Substitutions in a nanobody directed at a Persephonella phosphatase 2C domain protein

The starting design is a 124-residue nanobody (VHH), modelled against a largely loop-built surface of a protein phosphatase 2C domain-containing protein from an unclassified Persephonella. All structures and binding effects described here are computed, not measured.

Target sequence: MKAFYFTNRGNYRDKNEDALLIDKKVIQEDMEKPRESAPSKIIAVADGVGGAAAGEVASKSVLETLADFENLDIEAAIFRAKEKLKKLAEKDPSLNGMATTVAGIKMESDKITVFNCGDSRVYKKAGKFLRILSFDHSKNGVLYSAVGTDTTPEIFIRETSKGIFLIATDGFYSVFEEQELEDIFEENIEKTVSNIMQKLKTKNLYDNTTFIIAEV

Starting design: QVQLQESGGGLVQAGGSLKLSCTASGLTSDTKALGWFRQIARKKREFVASIILVDDHTNYLDSVKGRFIISRDDAKNTLYLQMNSLKPEDTAVYYCAAFAKGRLPFSPDDYNYWGQGTQVTVSS

Predicted structure:
């Protein structure tokens, strides 16, 4: 399996409240260029939301918990992550209100599980199209599900087959028209990543921008 | 100018019901959600329920889900909170609020406009 990943605060934000997960490795530091990896278990992105300085803690902590509990089914691992956020906020009231989206794929020997909570997305290449496999938990830009709130999160889960996947936060996918994003996707994922980075240079990145492209 | 005014609070015995109203004026096209919060003295405001205006999608605090119902009447510019099976721990000042900016309508810090509150007291 081959993956390229990238995260950056963008042009207008003071910090990166996005994070990404490649197996055991959680990354939140700004990157200048995509990096390559060969993941075998889990890849995910998280978009930190909520109060001022708390979103980066939420996104990082949720992904660290997914990495720590790789043997649980993904829904159980997400609820462990919610418990972790609650405990952190109990110890540090400045974290109250912290929450995050999460979206990714879990790769097991006989299946690929797509999961999300919030409006971060998982796409799969279908010929020349990108098919959204995740389910947006938002209405008119307003989230109605996230990890870390006082509500029970709605978690979407489905199974899919091998292929080429894009996993991204809204700071990434919202800067592209749907057709524009489909046009830059090729069968060669190295070329696709190069095309993406060229196009991003021409965009205003108003929000934290994070993506993972993987051939599984 | 956005103005929110709550009414319908009062004293009720445990197991009883109340219906809160919030009249809203001056809402703009930027307003995306309305919500109810509550506050016990010396504590921060707690999310109770929200409704997203584009399609009336609702969310509830877990402890009130199934007992409380948020709704609105757009023609009357009024938000409601039907509170059933009330418990002493529901005793609080209840606030109506409007959400125009941000992404997550569960935090009081992300709500832009507030009413003055109405007291709900549930006796045991």
């Amino acid at each position: 399996m081959k993956a390229f990943y990238f995260t950056n605060r963008g042009n207008y934000r003071d910090k990166n409240e996005d994070a990404l997960l490649i197996d055991k490795k959680v990354i939140q530091e700004d990157m200048e260029k995509p990096r390559e990896s060969a993941p075998s278990k889990i890849i995910a992105v998280a978009d930190g939301v909520g109060g001022a300085a708390a979103g980066e803690v939420a996104s990082k902590s949720v992904l660290e918990t997914l990495a720590d509990f790789e043997n649980l089914d993904i829904e159980a691992a997400i609820f462990r992550a919610k418990e972790k956020l609650k405990k952190l906020a109990e110890k540090d009231p400045s974290l109250n209100g912290m929450a995050t989206t999460v979206a990714g794929i879990k790769m097991e020997s006989d299946k690929i599980t797509v999961f999300n909570c919030g409006d971060s997305r998982v796409y799969k290449k279908a010929g020349k199209f990108l098919r959204i496999l995740s389910f947006d938990h938002s209405k008119n830009g307003v989230l109605y599900s996230a990890v870390g709130t006082d509500t029970t999160p709605e978690i979407f889960i489905r199974e899919t087959s091998k292929g080429i996947f894009l996993i991204a936060t809204d700071g990434f996918y919202s800067v592209f028209e749907e057709q524009e994003l489909e046009d830059i996707f090729e069968e060669n994922i190295e070329k696709t990543v190069s095309n993406i980075m060229q196009k991003l240079k021409t965009k205003n990145l108003y929000d934290n921008t994070t993506f993972i492209i993987a051939e599984v | 100018q956005v103005q929110l005014q709550e009414s319908g609070g009062g004293l009720v015995q445990a197991g009883g019901s109340l219906k809160l109203s919030c009249t809203a004026s001056g809402l703009t096209s930027d307003t995306k959600a309305l919500g109810w919060f509550r506050q016990i003295a010396r504590k921060k405001r707690e999310f109770v329920a929200s409704i997203i205006l584009v399609d009336d999608h609702t969310n509830y605090l877990d402890s009130v889900k199934g007992r409380f119902i948020i709704s609105r009447d757009d023609a009357k510019n009024t938000l409601y909170l039907q509170m059933n099976s009330l418990k002493p721990e529901d005793t609080a000042v209840y606030y109506c609020a409007a959400f125009a900016k941000g992404r997550l309508p569960f935090s009081p810090d992300d709500y832009n406009y507030w009413g003055q509150g109405t007291q709900v007291t549930v006796s045991s």

Numbering is sequential along each chain and follows no antibody scheme. In the binder's CDR3 loop, R103 forms salt bridges with target D47, D119 and D170, while L104, P105 and F106 lie against target residues between V142 and T151. CDR2 meets target K139, N140, V142 and Y144. The framework also takes part, notably through binder D62, which pairs with target K82.

1. The first variant, S to D at position 107 in CDR3, underperforms the starting design in silico. The serine has no stable partner, and the aspartate only grazes target G50 and G97, while binder V54 loses contact with target K139. An unpaired charge at the interface may cost more than it returns. The starting design remains the incumbent, the best design so far.

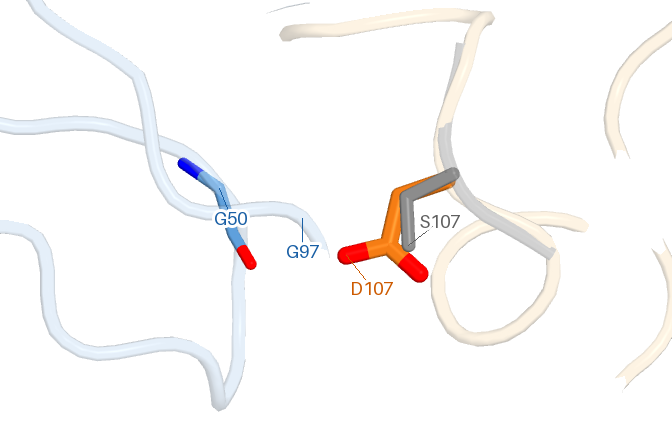
S to D at position 107 near target G50 and G97, with the old side chain gray, the new one orange and target residues blue. These views use one predicted model apiece and draw its polar contacts as dashes; a bond that most other predictions lack is treated as absent in the text.

2. With D to E at position 110 in CDR3, computed binding is essentially unchanged. The aspartate only brushes target G50, whereas the longer glutamate rests on target G51 and hydrogen-bonds to its backbone. Binder S107 gains a hydrogen bond to the target G50 backbone, but binder V54 leaves target K139. The added contacts bring no net benefit, and the incumbent stands.

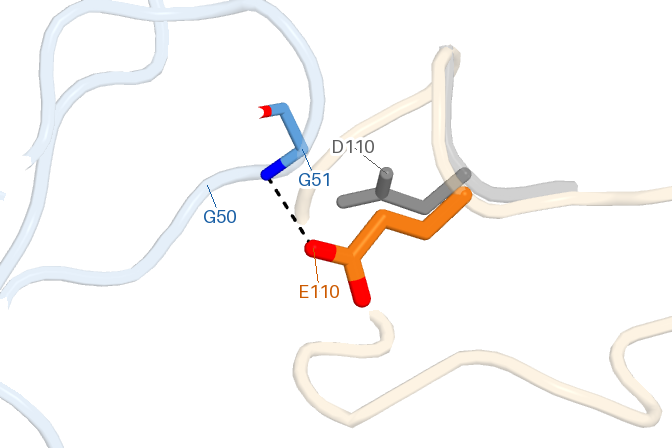
D to E at position 110, with target G50 and G51.

3. Substituting R to D at position 103 makes the design far less likely to bind, by the model. The arginine bridges target D47, D119 and D170, and meets target L143 through both packing and a backbone hydrogen bond. With aspartate, the binder cannot be placed reliably. The likely cause is repulsion from this acidic cluster, and arginine is retained.

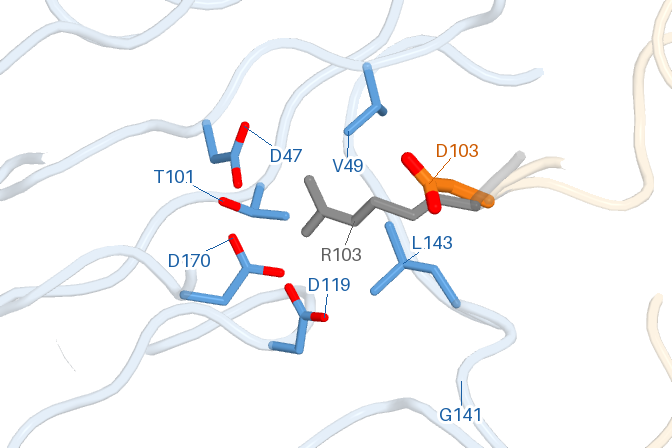
R to D at position 103, with target D47, D119, L143 and D170 among the residues shown.

4. Computed binding goes down with I to V at position 52 in CDR2. Isoleucine lies against target K139 and V142, while valine, one carbon smaller, touches target Y144 instead. Binder D55 also loses its packing and salt bridge with target K139, suggesting that isoleucine helps position that lysine. The substitution is discarded.

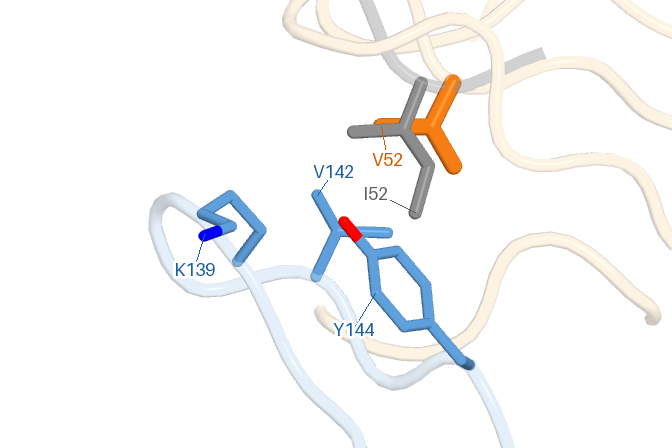
I to V at position 52, with target K139, V142 and Y144.

5. The variant carrying D to Q at position 110 outperforms the incumbent in silico. In place of a glancing contact with target G50, glutamine hydrogen-bonds to the backbone of target V49 and rests against G51. Since the similarly sized glutamate brings no gain, the neutral amide, which can donate a hydrogen bond, may matter more than reach alone. This variant becomes the incumbent.

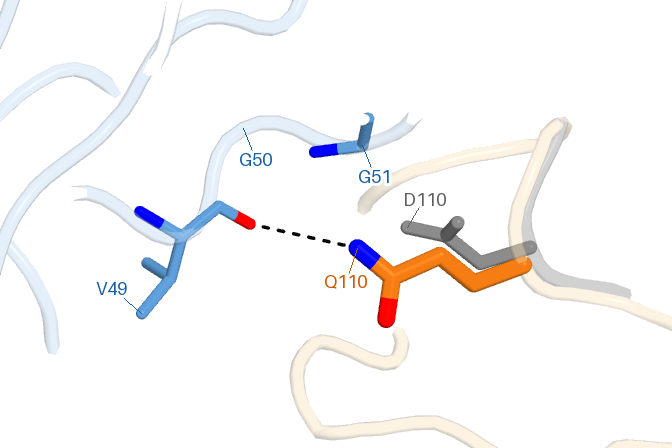
D to Q at position 110, with target V49, G50 and G51.

6. When I to T at position 52 is combined with D to N at position 55, computed binding falls sharply. Threonine holds neither of isoleucine's contacts with target K139 and V142, and the neutral asparagine gives up the salt bridge, scarcely reaching K139. Both hydrophobic and ionic attachment to this loop are lost, although the two effects cannot be separated. Neither substitution is kept.

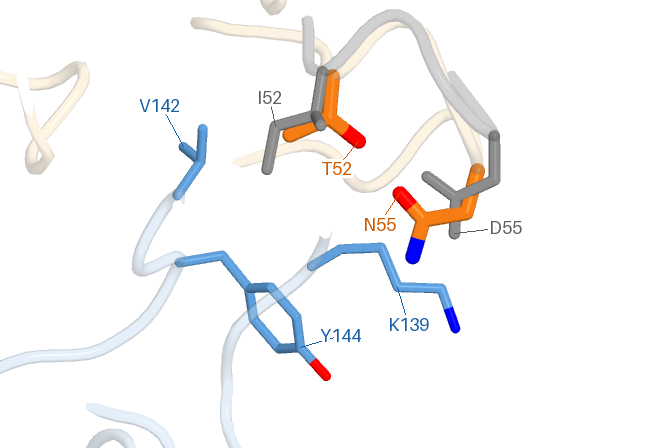
I to T at position 52 and D to N at position 55, with target K139, V142 and Y144.

7. G to T at position 102 in CDR3 underperforms by a wide margin in silico. Glycine lightly touches target G141, and threonine finds no lasting contact. Elsewhere, binder H57 and Q110 lose their packing against target K139 and G51, respectively. Glycine may permit a backbone shape that the loop needs next to binder R103, and it stays.

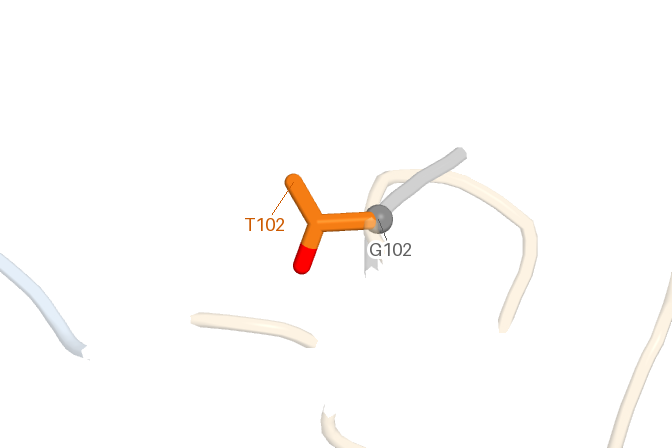
G to T at position 102, with no target residue near enough to be drawn.

8. Together, L to F at position 104 and S to D at position 107 make the design more likely to bind, by the model. Phenylalanine keeps leucine's contacts with target V49, L143 and T149 and adds G50, A99 and A146, while the aspartate only skims target G50 and G51. Better filling of a mostly nonpolar pocket is a plausible explanation, though this variant alone cannot assign the credit. Both substitutions enter the incumbent.

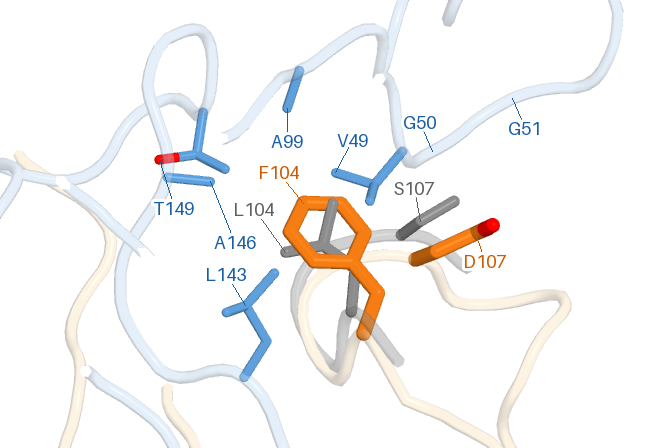
L to F at position 104 and S to D at position 107, with target V49, G50, G51, A99, L143, A146 and T149.

9. H to Y at position 57 in CDR2 leaves computed binding about level. Both rings lie against target Y144 and hydrogen-bond to target E154, and tyrosine also reaches target K139. Either polar aromatic residue appears able to fill the role, and the incumbent keeps histidine.

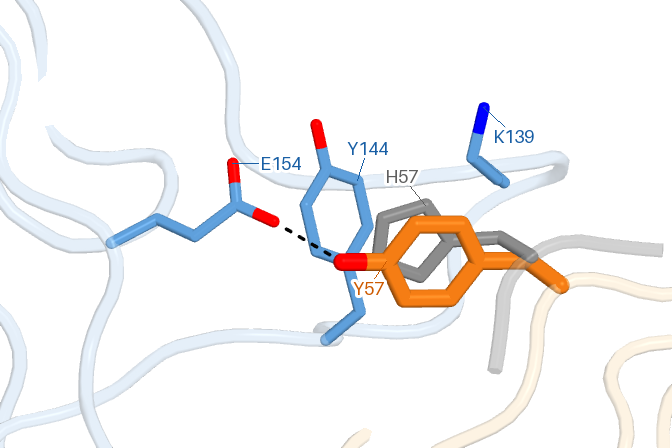
H to Y at position 57, with target K139, Y144 and E154.

10. With N to D at position 59 in CDR2, the design is about as likely to bind as before, by the model. The hydrogen bond to the backbone of target Y144 gives way to a faint contact. Binder V54 and D107 gain packing against target N140 and G50, respectively, so the lost bond may be either compensated or unimportant. The variant is not adopted.

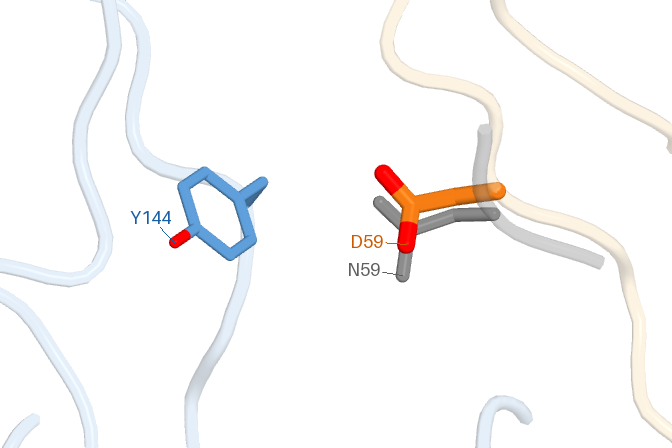
N to D at position 59, with target Y144.

11. Pairing N to V at position 59 with F to W at position 104 roughly matches the incumbent in silico. Valine trades the hydrogen bond to target Y144 for packing. Tryptophan retains target V49, A99, L143 and A146 and exchanges G50 and T149 for S145 and T151. Binder F106 loses target Y144 and T149, and binder F47 loses target T151, so the larger ring may gain ground at its neighbours' expense. Neither change is carried forward.

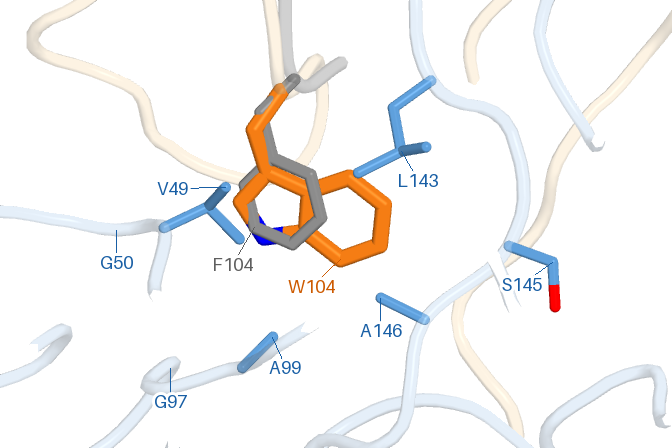
F to W at position 104, with target residues including V49, A99, L143, S145 and A146.

12. Computed binding goes up with P to V at position 105. Valine preserves proline's contact with target V142, adds Y144, and forms a backbone-to-backbone hydrogen bond with target L143. Proline has no backbone NH to donate, so its replacement probably lets CDR3 pair more fully with this target segment. The variant becomes the incumbent.

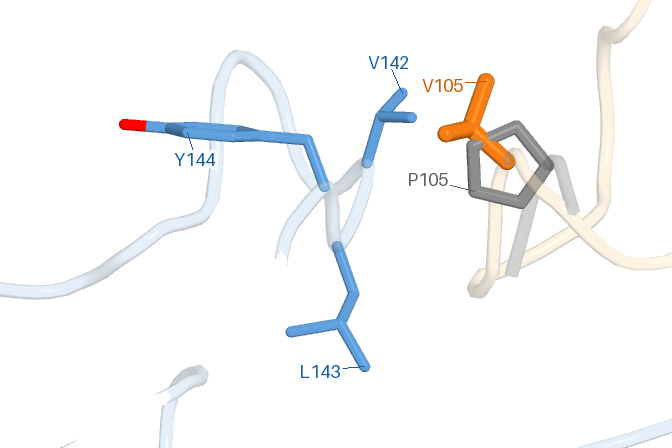
P to V at position 105, with target V142, L143 and Y144.

13. After G to P at position 102, the design is much less likely to bind, by the model. Both residues graze target G141, and proline also brushes target V142, so the contacts do not explain the drop. Taken with the threonine variant, the result suggests a need for glycine's small size or conformational freedom. Glycine is retained.

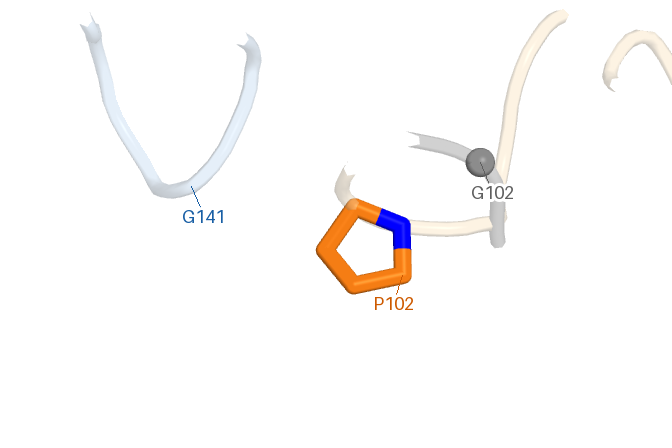
G to P at position 102, with target G141.

14. A variant with F to G at position 106 and D to S at position 107 greatly underperforms the incumbent in silico. The phenylalanine ring spans target Y144, T149 and T151, whereas glycine makes only slight contact with target D150. Binder position 107 stays marginal, near target G50. Loss of the ring is the likelier cause, though it is not isolated here, and both changes are discarded.

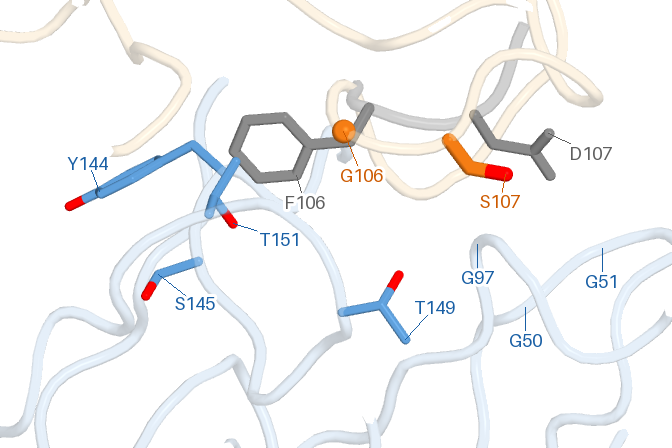
F to G at position 106 and D to S at position 107, with target residues including G50, G51, Y144, T149 and T151.

15. Combining I to M at position 52 with F to Y at position 104 lowers computed binding. Methionine keeps isoleucine's partners, target K139, V142 and Y144. Tyrosine holds most of the pocket but loses target T149, as does binder F106. A hydroxyl in nonpolar surroundings or the greater flexibility of methionine could be responsible. The incumbent is unchanged.

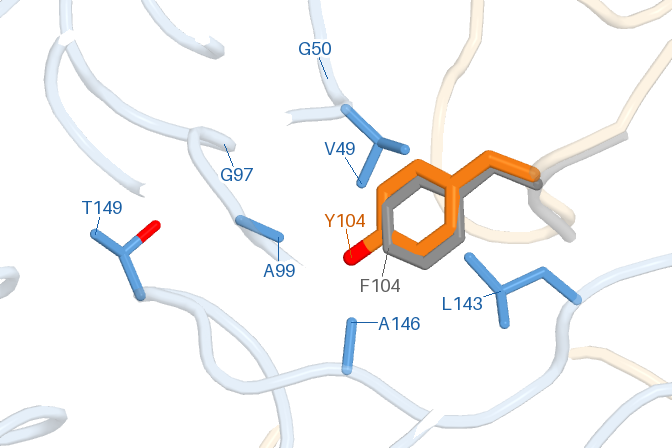
F to Y at position 104, with target residues including V49, A99, L143, A146 and T149.

16. F to I at position 104 sends computed binding steeply down. Isoleucine touches target L143 but no longer reaches V49, G50, A99, A146 or T149. Binder H57 and D62 also lose hydrogen bonds to target E154 and D150, respectively. Hydrophobicity alone seems insufficient when the side chain is shorter and branches close to the backbone. Phenylalanine stays.

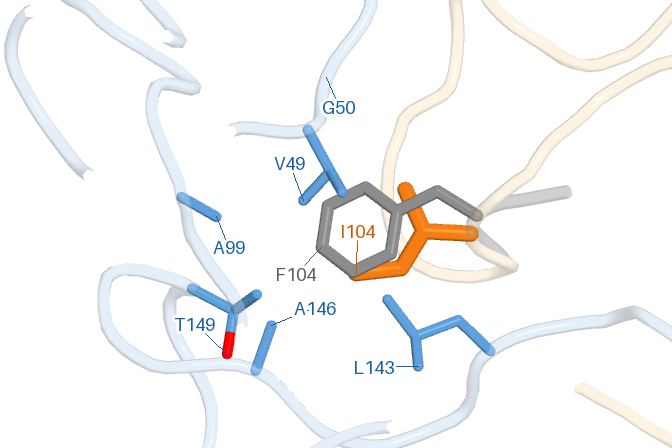
F to I at position 104, with target V49, G50, A99, L143, A146 and T149.

17. H to Y at position 57, now in a binder carrying V105, performs on a par with the incumbent in silico. Both residues contact target K139 and Y144 and hydrogen-bond to target E154. This again suggests that they are interchangeable, and histidine remains.

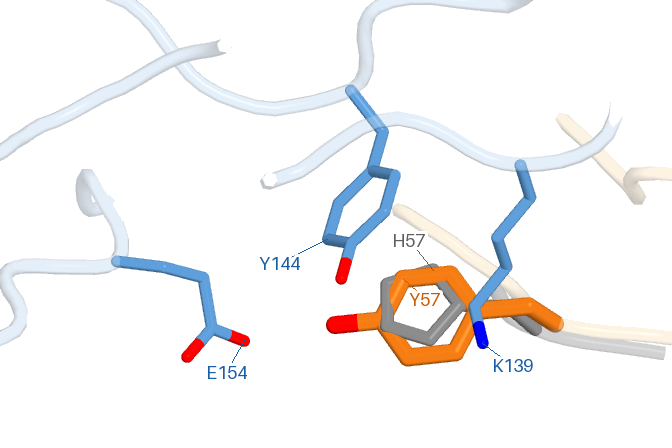
H to Y at position 57, beside target K139, Y144 and E154.

18. The reversion D to S at position 107 makes no appreciable difference to computed binding. Either residue only skims target G50 and G51, and the incumbent keeps aspartate. This indifference points to binder F104 as the source of the gain in variant 8, and to removal of binder F106 as the source of the loss in variant 14.

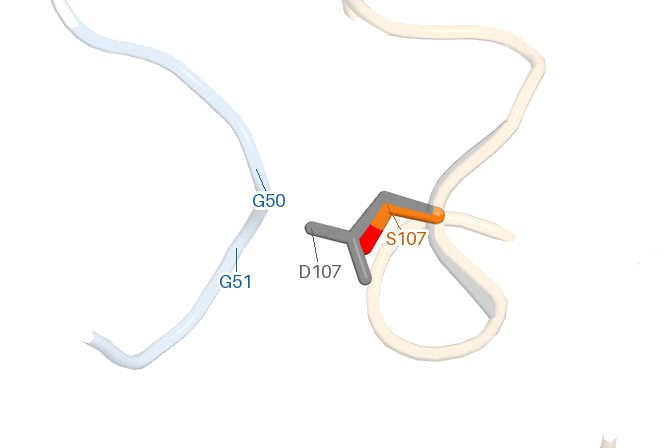
D to S at position 107, with target G50 and G51.

The best design overall is variant 12, which carries L to F at position 104, P to V at position 105, S to D at position 107 and D to Q at position 110. It far outperforms the starting design in silico, and its interface is predicted with confidence.

Final design: QVQLQESGGGLVQAGGSLKLSCTASGLTSDTKALGWFRQIARKKREFVASIILVDDHTNYLDSVKGRFIISRDDAKNTLYLQMNSLKPEDTAVYYCAAFAKGRFVFDPDQYNYWGQGTQVTVSS

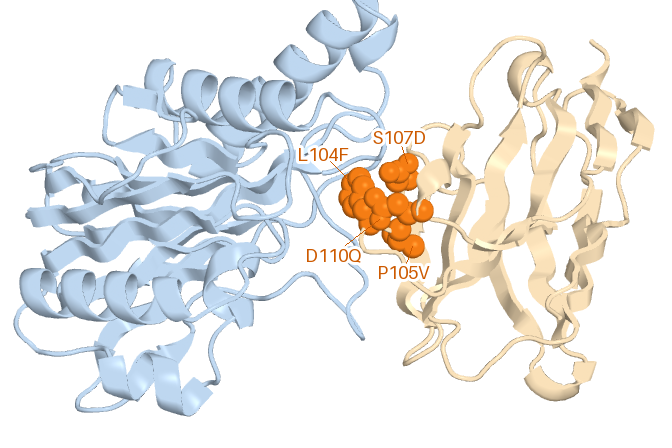
The final complex, with the target pale blue, the binder pale orange and the side chains that differ from the start shown as orange spheres.

Against this target, the predictions favor a binder anchored by CDR3. Arginine at position 103 complements the target's acidic D47, D119 and D170, with glycine preceding it at 102. Phenylalanine at binder position 104 suits the pocket around target V49, A99, L143 and A146, and tryptophan is tolerated in the one combination tried. Valine at 105 offers packing and a backbone able to bond with target L143, phenylalanine at 106 covers target Y144, T149 and T151, and glutamine at 110 brings a neutral amide to the target V49 backbone.

In CDR2, the predictions favor isoleucine at 52 and aspartate at 55 around target K139. Binder positions 57 and 59 accept the alternatives tried, and 107 takes serine or aspartate in the final background, although aspartate is unfavorable in the starting one. The framework contacts remain untested. The changes to avoid, by the model, are a negative charge at 103, replacement of glycine at 102, a smaller branched side chain at 52 or 104, and loss of the ring at 106.